# Substitutions in an antibody Fv against a HAD family hydrolase

The target, a HAD family hydrolase: MAILISFDIDGTLEVGDPPGVLTLDMMRSAQDKGCWIGSCSDRTLSGQRDLWEHHDIRVDFVAAKPMLREIMSRFKADGYYHIGDREDLDKRYALDAGFEFLWPHEAILMPWFLSDDNPERP

The starting Fv: VH: QVQLVQSGAEVKKPGSSVKVSCKASGGSFSRSIFSWVRQAPGQGLEYLGEVVPLKDITNYNKKFKGRVTITADKSTSTAYMELSSLRSEDTAVYYCAREIVVGWYTLDHFPYWGQGTMVTVSS VL: DVVMTQSPLSLPVTLGQPASISCRSSQSLLTGNGNSDLNWFQQRPGQSPRRLIYKGSNRASGVPDRFSGSGSGTDFTLKISRVEAEDVGVYYCMQNFSSPPTFGQGTKLEIK

Here is the predicted structure of the unmutated complex.
């Protein structure tokens, strides 16, 4: 089972500005379960790559939000999700690309983020 | 199975506050969304807000503009809704509802509801 | 806020006959996999709401198959193929696509 999870950074991940509720350990847990992970953000592509290098996360892609359809075409997955905090940007681009959209407070509940050490907590 | 049991009816004076409890059983309390919805007599349903106990994340309907506070106590598996500065138009049945994740792909919205709590605001 | 508009508001029906309730949203509720985030609830007299349909057309657990949901985007329909006495109550559509979640005005189903 492989799903693709695209993360906005600002307002979504703990490392964003403003910080969001999803943690880097959640990203690692999803990747450990065989999910494709990457960022799709208003930050520059190099800025996104630098962030992941700084935190020792090997993501499968970095993208701008309009690129979600291209990301979908690059990966074979059973489901495609974009997580973000802006209806007029994150949700709109996700819908246009054929992605499912989740708010960060919804996404945090998904089993993809559970760690093997504590299945009750991401 | 999943159950939501709410606190009993309350009669309140204008300007006071009310705190309604919602005791949950079944499933993971922390990995749920607890929402509050009210229904004035003879009227439809109105969303107040929600809490995600896992990280104490709250979202509120802006219509209530700081009058509503929603909390969760993981140790007792109980969600709470407090409404302050009560007015006669706040007279309603207050419901809690619970959303859960179903399987790998699905967040199941509003499948479980409490029995409701009548709050009457009268002078 | 997304406005949900139901029609009709009052629906008298003869036992055993079909019933149909419409719901229209002020904006699209379409999700990425082709579903729409539209829910239907039943509230029997004196009871709390009970979910019937989620994501436009999926029947909730324990809901009889005489209930069906259809539609996409902005226009949705709840159908009851053969109305039974226990179906009396008020029916609400609800969107949980955009914050805050909002409900239609309700449709009161009555037996003639």
């Amino acid at each position: 089972m492989a799903i693709l999870i695209s993360f906005d950074i600002d307002g979504t991940l703990e490392v964003g500005d403003p910080p969001g509720v999803l943690t880097l350990d959640m990203m690692r847990s999803a990747q450990d379960k065989g999910c494709w992970i990457g960022s799709c953000s208003d930050r520059t592509l190099s800025g996104q790559r630098d962030l992941w290098e700084h935190h020792d996360i090997r993501v499968d892609f970095v993208a701008a939000k309009p690129m979600l359809r291209e990301i979908m075409s690059r990966f074979k997955a059973d489901g495609y999700y974009h997580i973000g905090d802006r209806e007029d940007l994150d949700k709109r681009y996700a819908l246009d690309a054929g992605f499912e959209f989740l708010w960060p407070h919804e996404a945090i509940l998904m089993p993809w983020f559970l760690s093997d050490d504590n299945p009750e907590r991401p | 199975q999943v159950q939501l049991v709410q606190s009993g009816a309350e009669v309140k004076k204008p300007g006071s506050s009310v705190k309604v409890s919602c005791k949950a059983s079944g499933g993971s309390f922390s990995r749920s969304i607890f929402s509050w919805v009210r229904q004035a007599p003879g009227q439809g349903l109105e969303y107040l807000g929600e809490v995600v106990p896992l990280k104490d994340i709250t979202n509120y309907n802006k219509k209530f503009k700081g009058r509503v506070t929603i909390t969760a106590d993981k140790s007792t598996s109980t969600a709470y809704m407090e409404l302050s500065s009560l007015r006669s138009e706040d007279t309603a049945v207050y419901y809690c509802a619970r959303e859960i994740v179903v399987g790998w792909y699905t967040l199941d919205h509003f499948p479980y509801w409490g029995q409701g709590t009548m709050v009457t605001v009268s002078s | 806020d997304v406005v949900m508009t139901q029609s009709p508001l009052s629906l008298p029906v003869t036992l055993g006959q079909p019933a149909s309730i419409s719901c229209r949203s002020s904006q699209s509720l379409l999700t990425g996999n082709g579903n729409s985030d539209l829910n239907w609830f039943q509230q029997r007299p004196g009871q709390s709401p009970r979910r019937l349909i989620y994501k436009g057309s999926n029947r909730a657990s324990g809901v009889p198959d005489r209930f069906s949901g259809s539609g996409s985007g902005t226009d949705f329909t709840l159908k009851i193929s053969r109305v039974e006495a226990e179906d009396v109550g008020v029916y609400y559509c609800m969107q949980n696509f955009s914050s805050p979640p909002t409900f239609g005005q309700g449709t009161k189903l009555e037996i003639k």

The heavy chain covers the target's largely helical stretch from His105 to Trp112 and reaches Tyr81 on a strand. The light chain meets Glu87, Lys91, Leu95 and Glu100. Antibody residues carry the prefix H: or L: and are numbered sequentially along each chain; target residues have no prefix. All structures here are predicted, and the binding outcomes are computed from them rather than measured.

## The light-chain patch and the tip of CDR-H3

The first design puts tryptophan in place of L:Phe97, a CDR-L3 residue that rests on Leu95 and hydrogen-bonds through its backbone to Lys91. Predicted affinity stands level with that of the start, which remains the running best. The larger ring adds packing against Glu87 and Lys91, perhaps offset by the loss of a bond between H:Tyr105 and Tyr81.

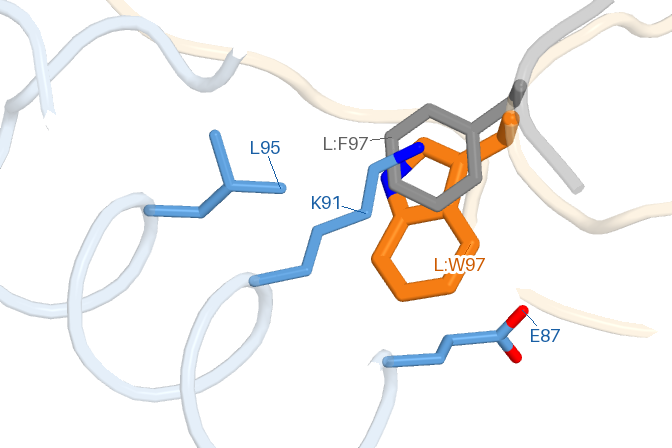
Tryptophan (orange) in place of L:Phe97 (gray), with target Glu87, Lys91 and Leu95 (blue). The close-ups each come from a single predicted structure, whose polar contacts are dashed; the discussion ignores those that don't recur across predictions.

Consider tyrosine in place of H:Trp104, which contacts Met1, Lys33, Pro111 and Trp112 from CDR-H3. Modelled affinity is neither raised nor lowered, and tryptophan stays. Tyrosine keeps the packing against Pro111 and Trp112 and the backbone bond to Trp112, suggesting that these matter most.

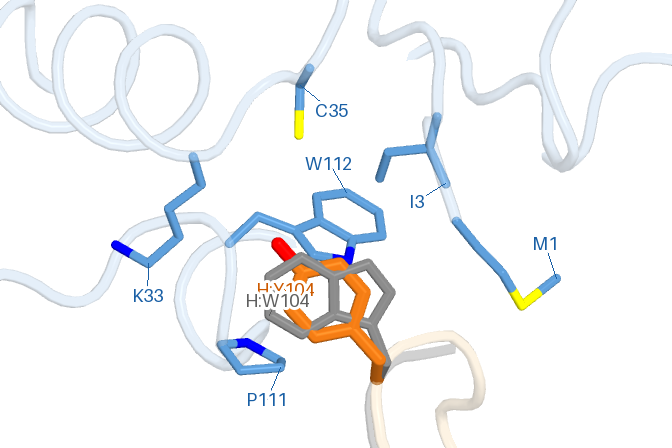
Tyrosine in place of H:Trp104, with Met1, Lys33, Pro111 and Trp112.

As for serine in place of L:Gly32, which grazes Leu95 and Gly98 from CDR-L1, the Fv is predicted to bind about as well as before. Serine bonds to the backbones of Asp96 and Gly98, and L:Ser99 to Glu87, but L:Asn33 loses its bond to Glu100. The changes may cancel, and glycine stays.

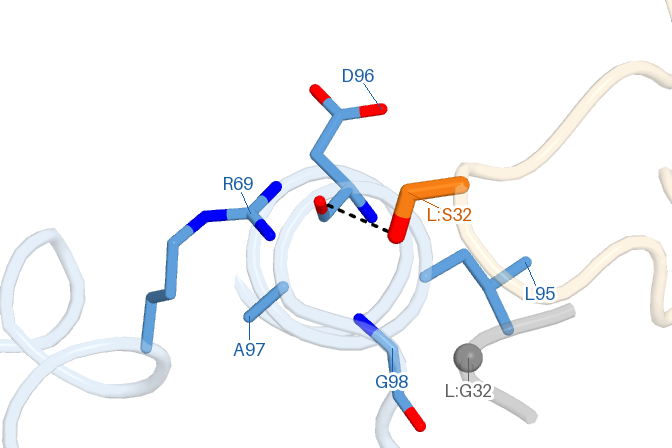
Serine in place of L:Gly32, with Leu95, Asp96 and Gly98.

Next comes asparagine in place of H:Tyr105, which lies against Met1, Ile3 and Tyr81. Predicted affinity stands above that of the running best, and the substitution is kept. Asparagine retains the backbone bond to Tyr81, adds a side-chain bond to it and touches Trp112. A compact polar group seems to suit this spot better than a ring.

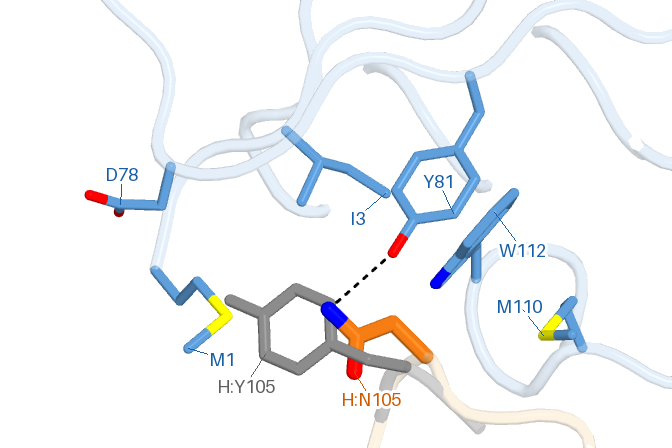
Asparagine in place of H:Tyr105, with Met1, Ile3, Tyr81 and Trp112.

On this background, consider again tryptophan in place of L:Phe97, beside Lys91 and Leu95. Computed affinity is raised, making this the running best. The indole spreads across Glu87, Lys91, Arg92 and Leu95, which may outweigh contacts lost by H:Asn59, H:Asn105 and L:Thr31. The contacts do not clearly explain why the same substitution was neutral earlier; its value appears to depend on context.

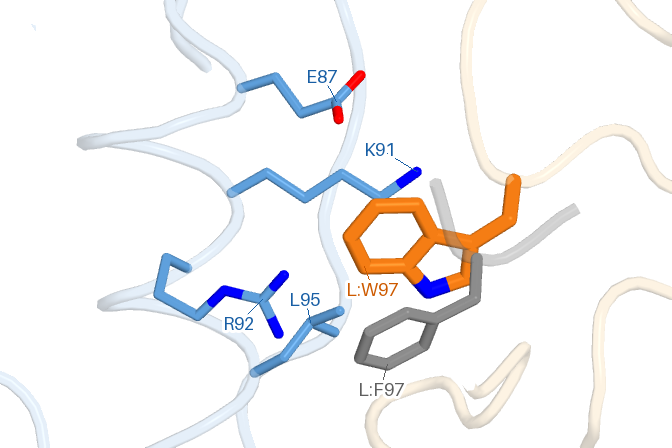
Tryptophan in place of L:Phe97, with Glu87, Lys91, Arg92 and Leu95.

## The heavy-chain loops around Leu109

With aspartate in place of H:Ser32, a CDR-H1 residue that just brushes Leu109, the Fv is predicted to bind far worse. It adopts a different pose, in which aspartate has no steady partner. A charge may be costly so near a nonpolar surface, and serine stays.

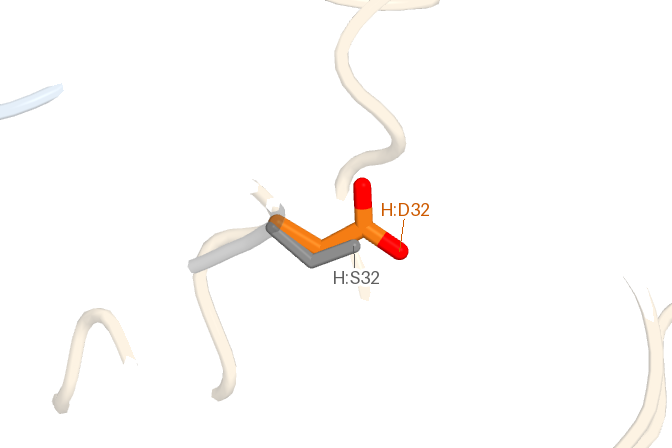
Aspartate in place of H:Ser32, with the old binder laid onto the new pose.

The next design has lysine in place of H:Leu107, which leans on Glu106 from CDR-H3. Predicted affinity stands far below that of the running best. Lysine might seem a natural partner for glutamate, but no reliable pose emerges, so its contacts cannot be read. The position probably needs a nonpolar side chain.

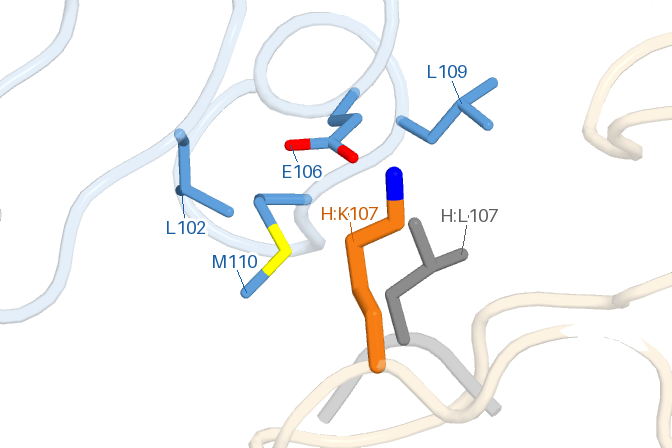
Lysine in place of H:Leu107, with Glu106, Leu109 and Met110.

Consider methionine in place of H:Gly103, which lightly touches Pro111. Relative to the running best, modelled affinity is lowered. Methionine finds no lasting contact, although H:Trp104 now reaches Ile3. The loop may depend on the small size or backbone freedom of glycine.

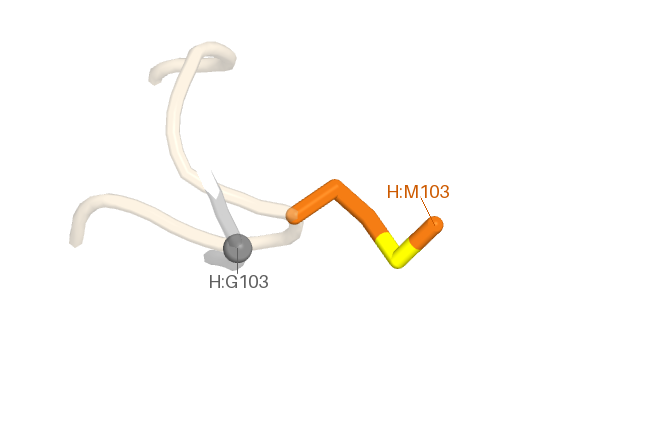
Methionine in place of H:Gly103.

As for glutamine in place of H:Arg31, which bonds to the Ile108 backbone and lies along Leu109 and Leu114, the Fv is expected to bind worse. Glutamine only skims Leu109, Leu114 and Arg121. It probably lacks the reach that lets arginine pack and donate a hydrogen bond at once.

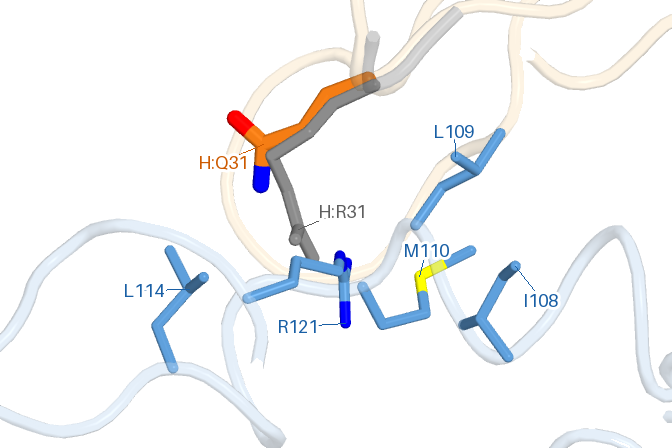
Glutamine in place of H:Arg31, with Ile108, Leu109 and Leu114.

In CDR-H2, histidine goes in place of H:Ile57, which contacts Val21 and His105. Predicted affinity stands below that of the running best. Histidine bonds to His105 but gives up Val21, suggesting that a new hydrogen bond need not repay lost nonpolar packing.

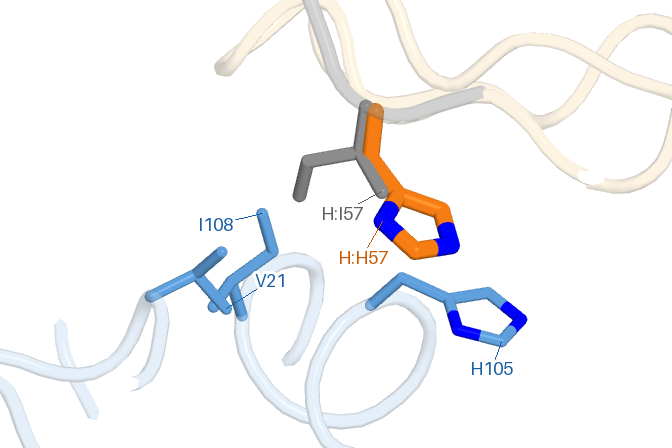
Histidine in place of H:Ile57, with Val21, His105 and Ile108.

## The flanks of CDR-H3 and the light-chain loops

Consider two substitutions together: isoleucine in place of H:Leu107, against Glu106, and lysine in place of L:Ser99, which grazes Glu87. Computed affinity is raised, and both are carried forward. Isoleucine contacts Glu106, Leu109 and Met110, while H:Val101 lets go of Met110. Lysine lies against Trp103. Either gain in packing could be responsible, and this design cannot separate them.

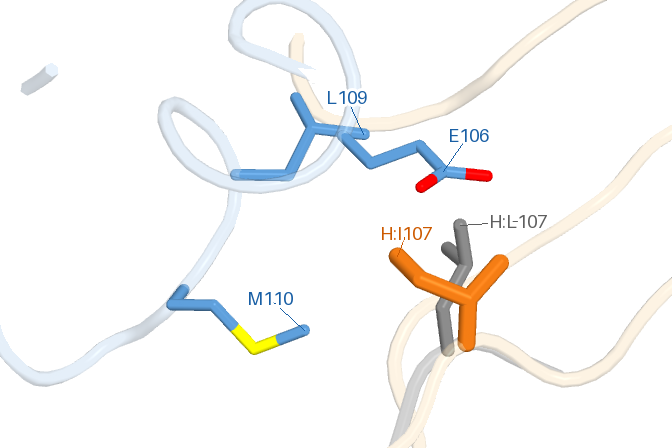
Isoleucine in place of H:Leu107, with Glu106, Leu109 and Met110.

With tyrosine in place of L:Gly32, in faint contact with Leu95, Gly98 and Phe99, the Fv is predicted to bind far worse. The ring sits against Glu100 instead, and a new bond from H:Ser30 to Glu120 does not compensate. Since serine was tolerated, bulk is the likely difficulty.

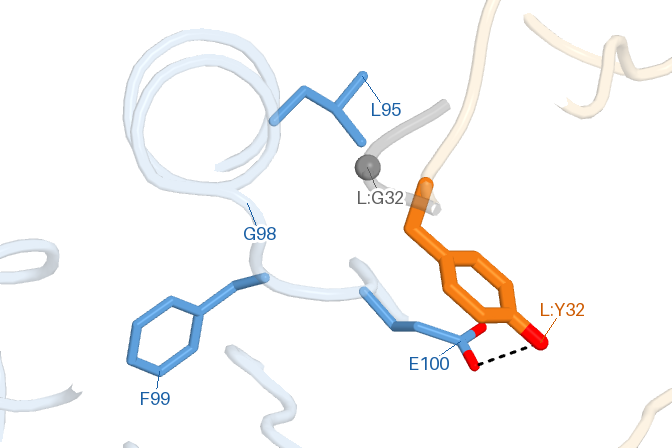
Tyrosine in place of L:Gly32, with Leu95, Gly98, Phe99 and Glu100.

Another design puts serine in place of H:Glu99, a CDR-H3 residue with no steady target contact. Predicted affinity stands above that of the running best, and serine is kept. It makes no steady contact either, but H:His109 gains a hydrogen bond to Glu106. Removing the carboxylate may free that histidine or ease repulsion from Glu106.

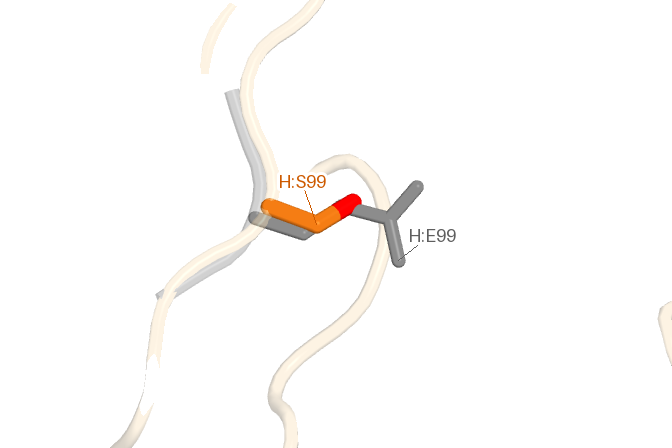
Serine in place of H:Glu99.

Consider serine in place of H:Thr106, which brushes Met110, together with leucine in place of L:Pro100, which has no stable target contact. Modelled affinity is neither raised nor lowered, and neither substitution is kept. Both positions engage the target as little as before. Elsewhere, H:Asn59 bonds to His105, H:Val101 regains Met110 and L:Asp37 forms a salt bridge with Lys91; why these bring no benefit is unclear.

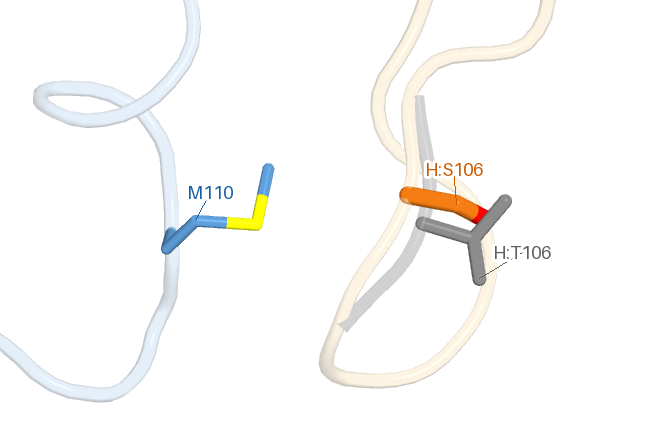
Serine in place of H:Thr106, with Met110.

## The nonpolar stretch from Ile108 to Pro111

As for leucine in place of H:Val101, which rests on Leu109 from CDR-H3, the Fv is expected to bind about as well as before. Leucine shifts to Met110 and Pro111, and H:Val52 also loses Leu109. This looks like an even trade of nonpolar contacts, and valine stays.

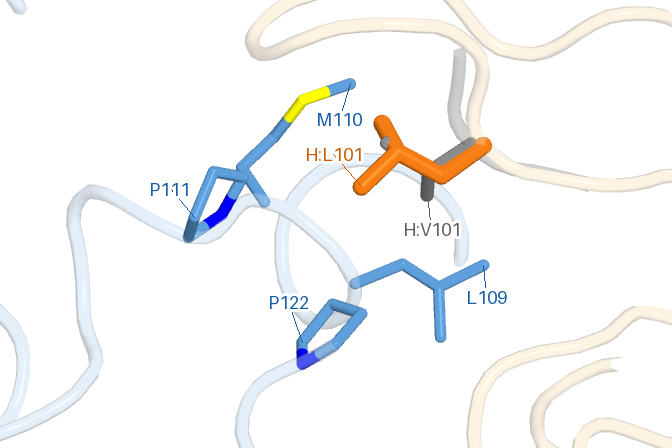
Leucine in place of H:Val101, with Leu109, Met110 and Pro111.

In CDR-H2, isoleucine goes in place of H:Leu54, which touches Ile108 and Leu109. Predicted affinity stands level with that of the running best, so leucine remains. Isoleucine holds only Ile108, which may suffice because several other residues cover Leu109.

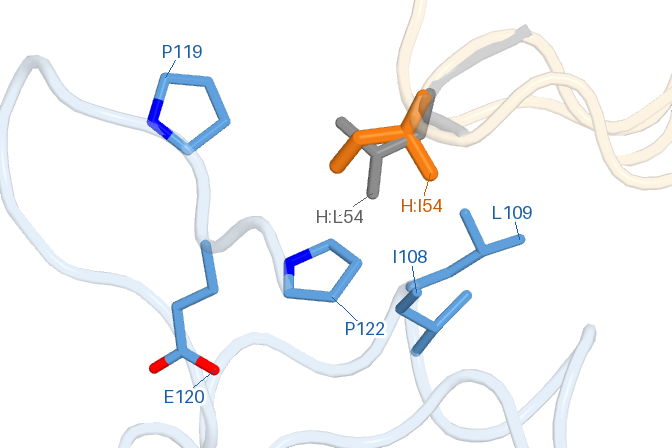
Isoleucine in place of H:Leu54, with Ile108 and Leu109.

Consider tryptophan in place of H:Val101, the neighbour of Leu109. Computed affinity is lowered. The indole contacts only Pro111, and H:Asn105 loses its packing against Trp112. Unlike leucine, tryptophan may be large enough to disturb the rest of the loop.

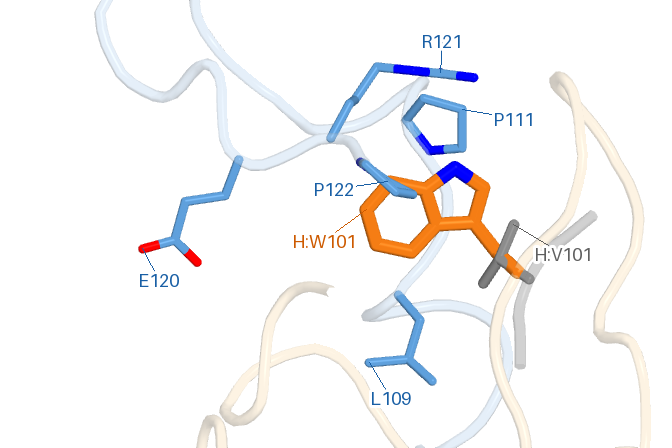
Tryptophan in place of H:Val101, with Leu109 and Pro111.

## The whole interface

The best design carries H:Ser99, H:Asn105, H:Ile107, L:Trp97 and L:Lys99. Its interface is confidently modelled, and its predicted affinity stands far above that of the start.

Its sequence: VH: QVQLVQSGAEVKKPGSSVKVSCKASGGSFSRSIFSWVRQAPGQGLEYLGEVVPLKDITNYNKKFKGRVTITADKSTSTAYMELSSLRSEDTAVYYCARSIVVGWNTIDHFPYWGQGTMVTVSS VL: DVVMTQSPLSLPVTLGQPASISCRSSQSLLTGNGNSDLNWFQQRPGQSPRRLIYKGSNRASGVPDRFSGSGSGTDFTLKISRVEAEDVGVYYCMQNWSKPPTFGQGTKLEIK

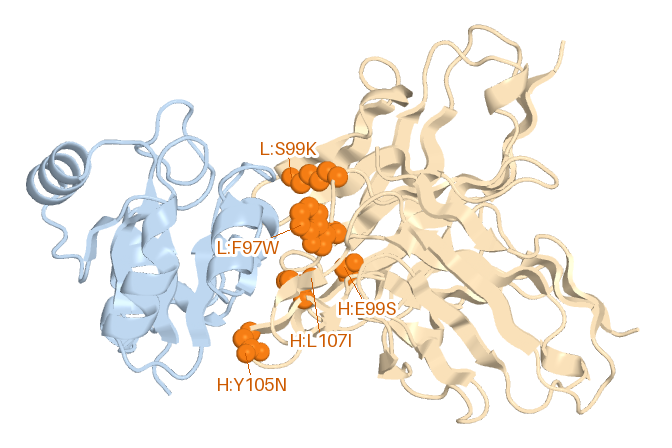
The final complex, with the target pale blue, the Fv pale orange and side chains that differ from the start as orange spheres.

The predictions favor a nonpolar cover over Val21 and the stretch from His105 to Met110, supplied by medium-sized aliphatic residues: H:Ile33, H:Val52, H:Leu54, H:Ile57, H:Val101 and H:Ile107. Hydrogen bonds surround it, from H:Arg31 to the target backbone, H:Glu50 to His105 and H:His109 to Glu106, the last appearing with neutral H:Ser99.

At the tip of CDR-H3, they favor an aromatic ring at H:104 against Pro111 and Trp112, and a small amide at H:105 facing Tyr81. In the light chain, they favor L:Trp97 across Glu87, Lys91 and Leu95, at least alongside H:Asn105, with polar L:Asn33 and L:Ser98 bonding to Glu100 and Glu87. L:Lys99 against Trp103 is supported only in combination with H:Ile107.

They disfavor aspartate at H:32, lysine at H:107, large side chains at L:32, H:101 and H:103, and the loss of either the reach of H:Arg31 or the nonpolar packing of H:Ile57.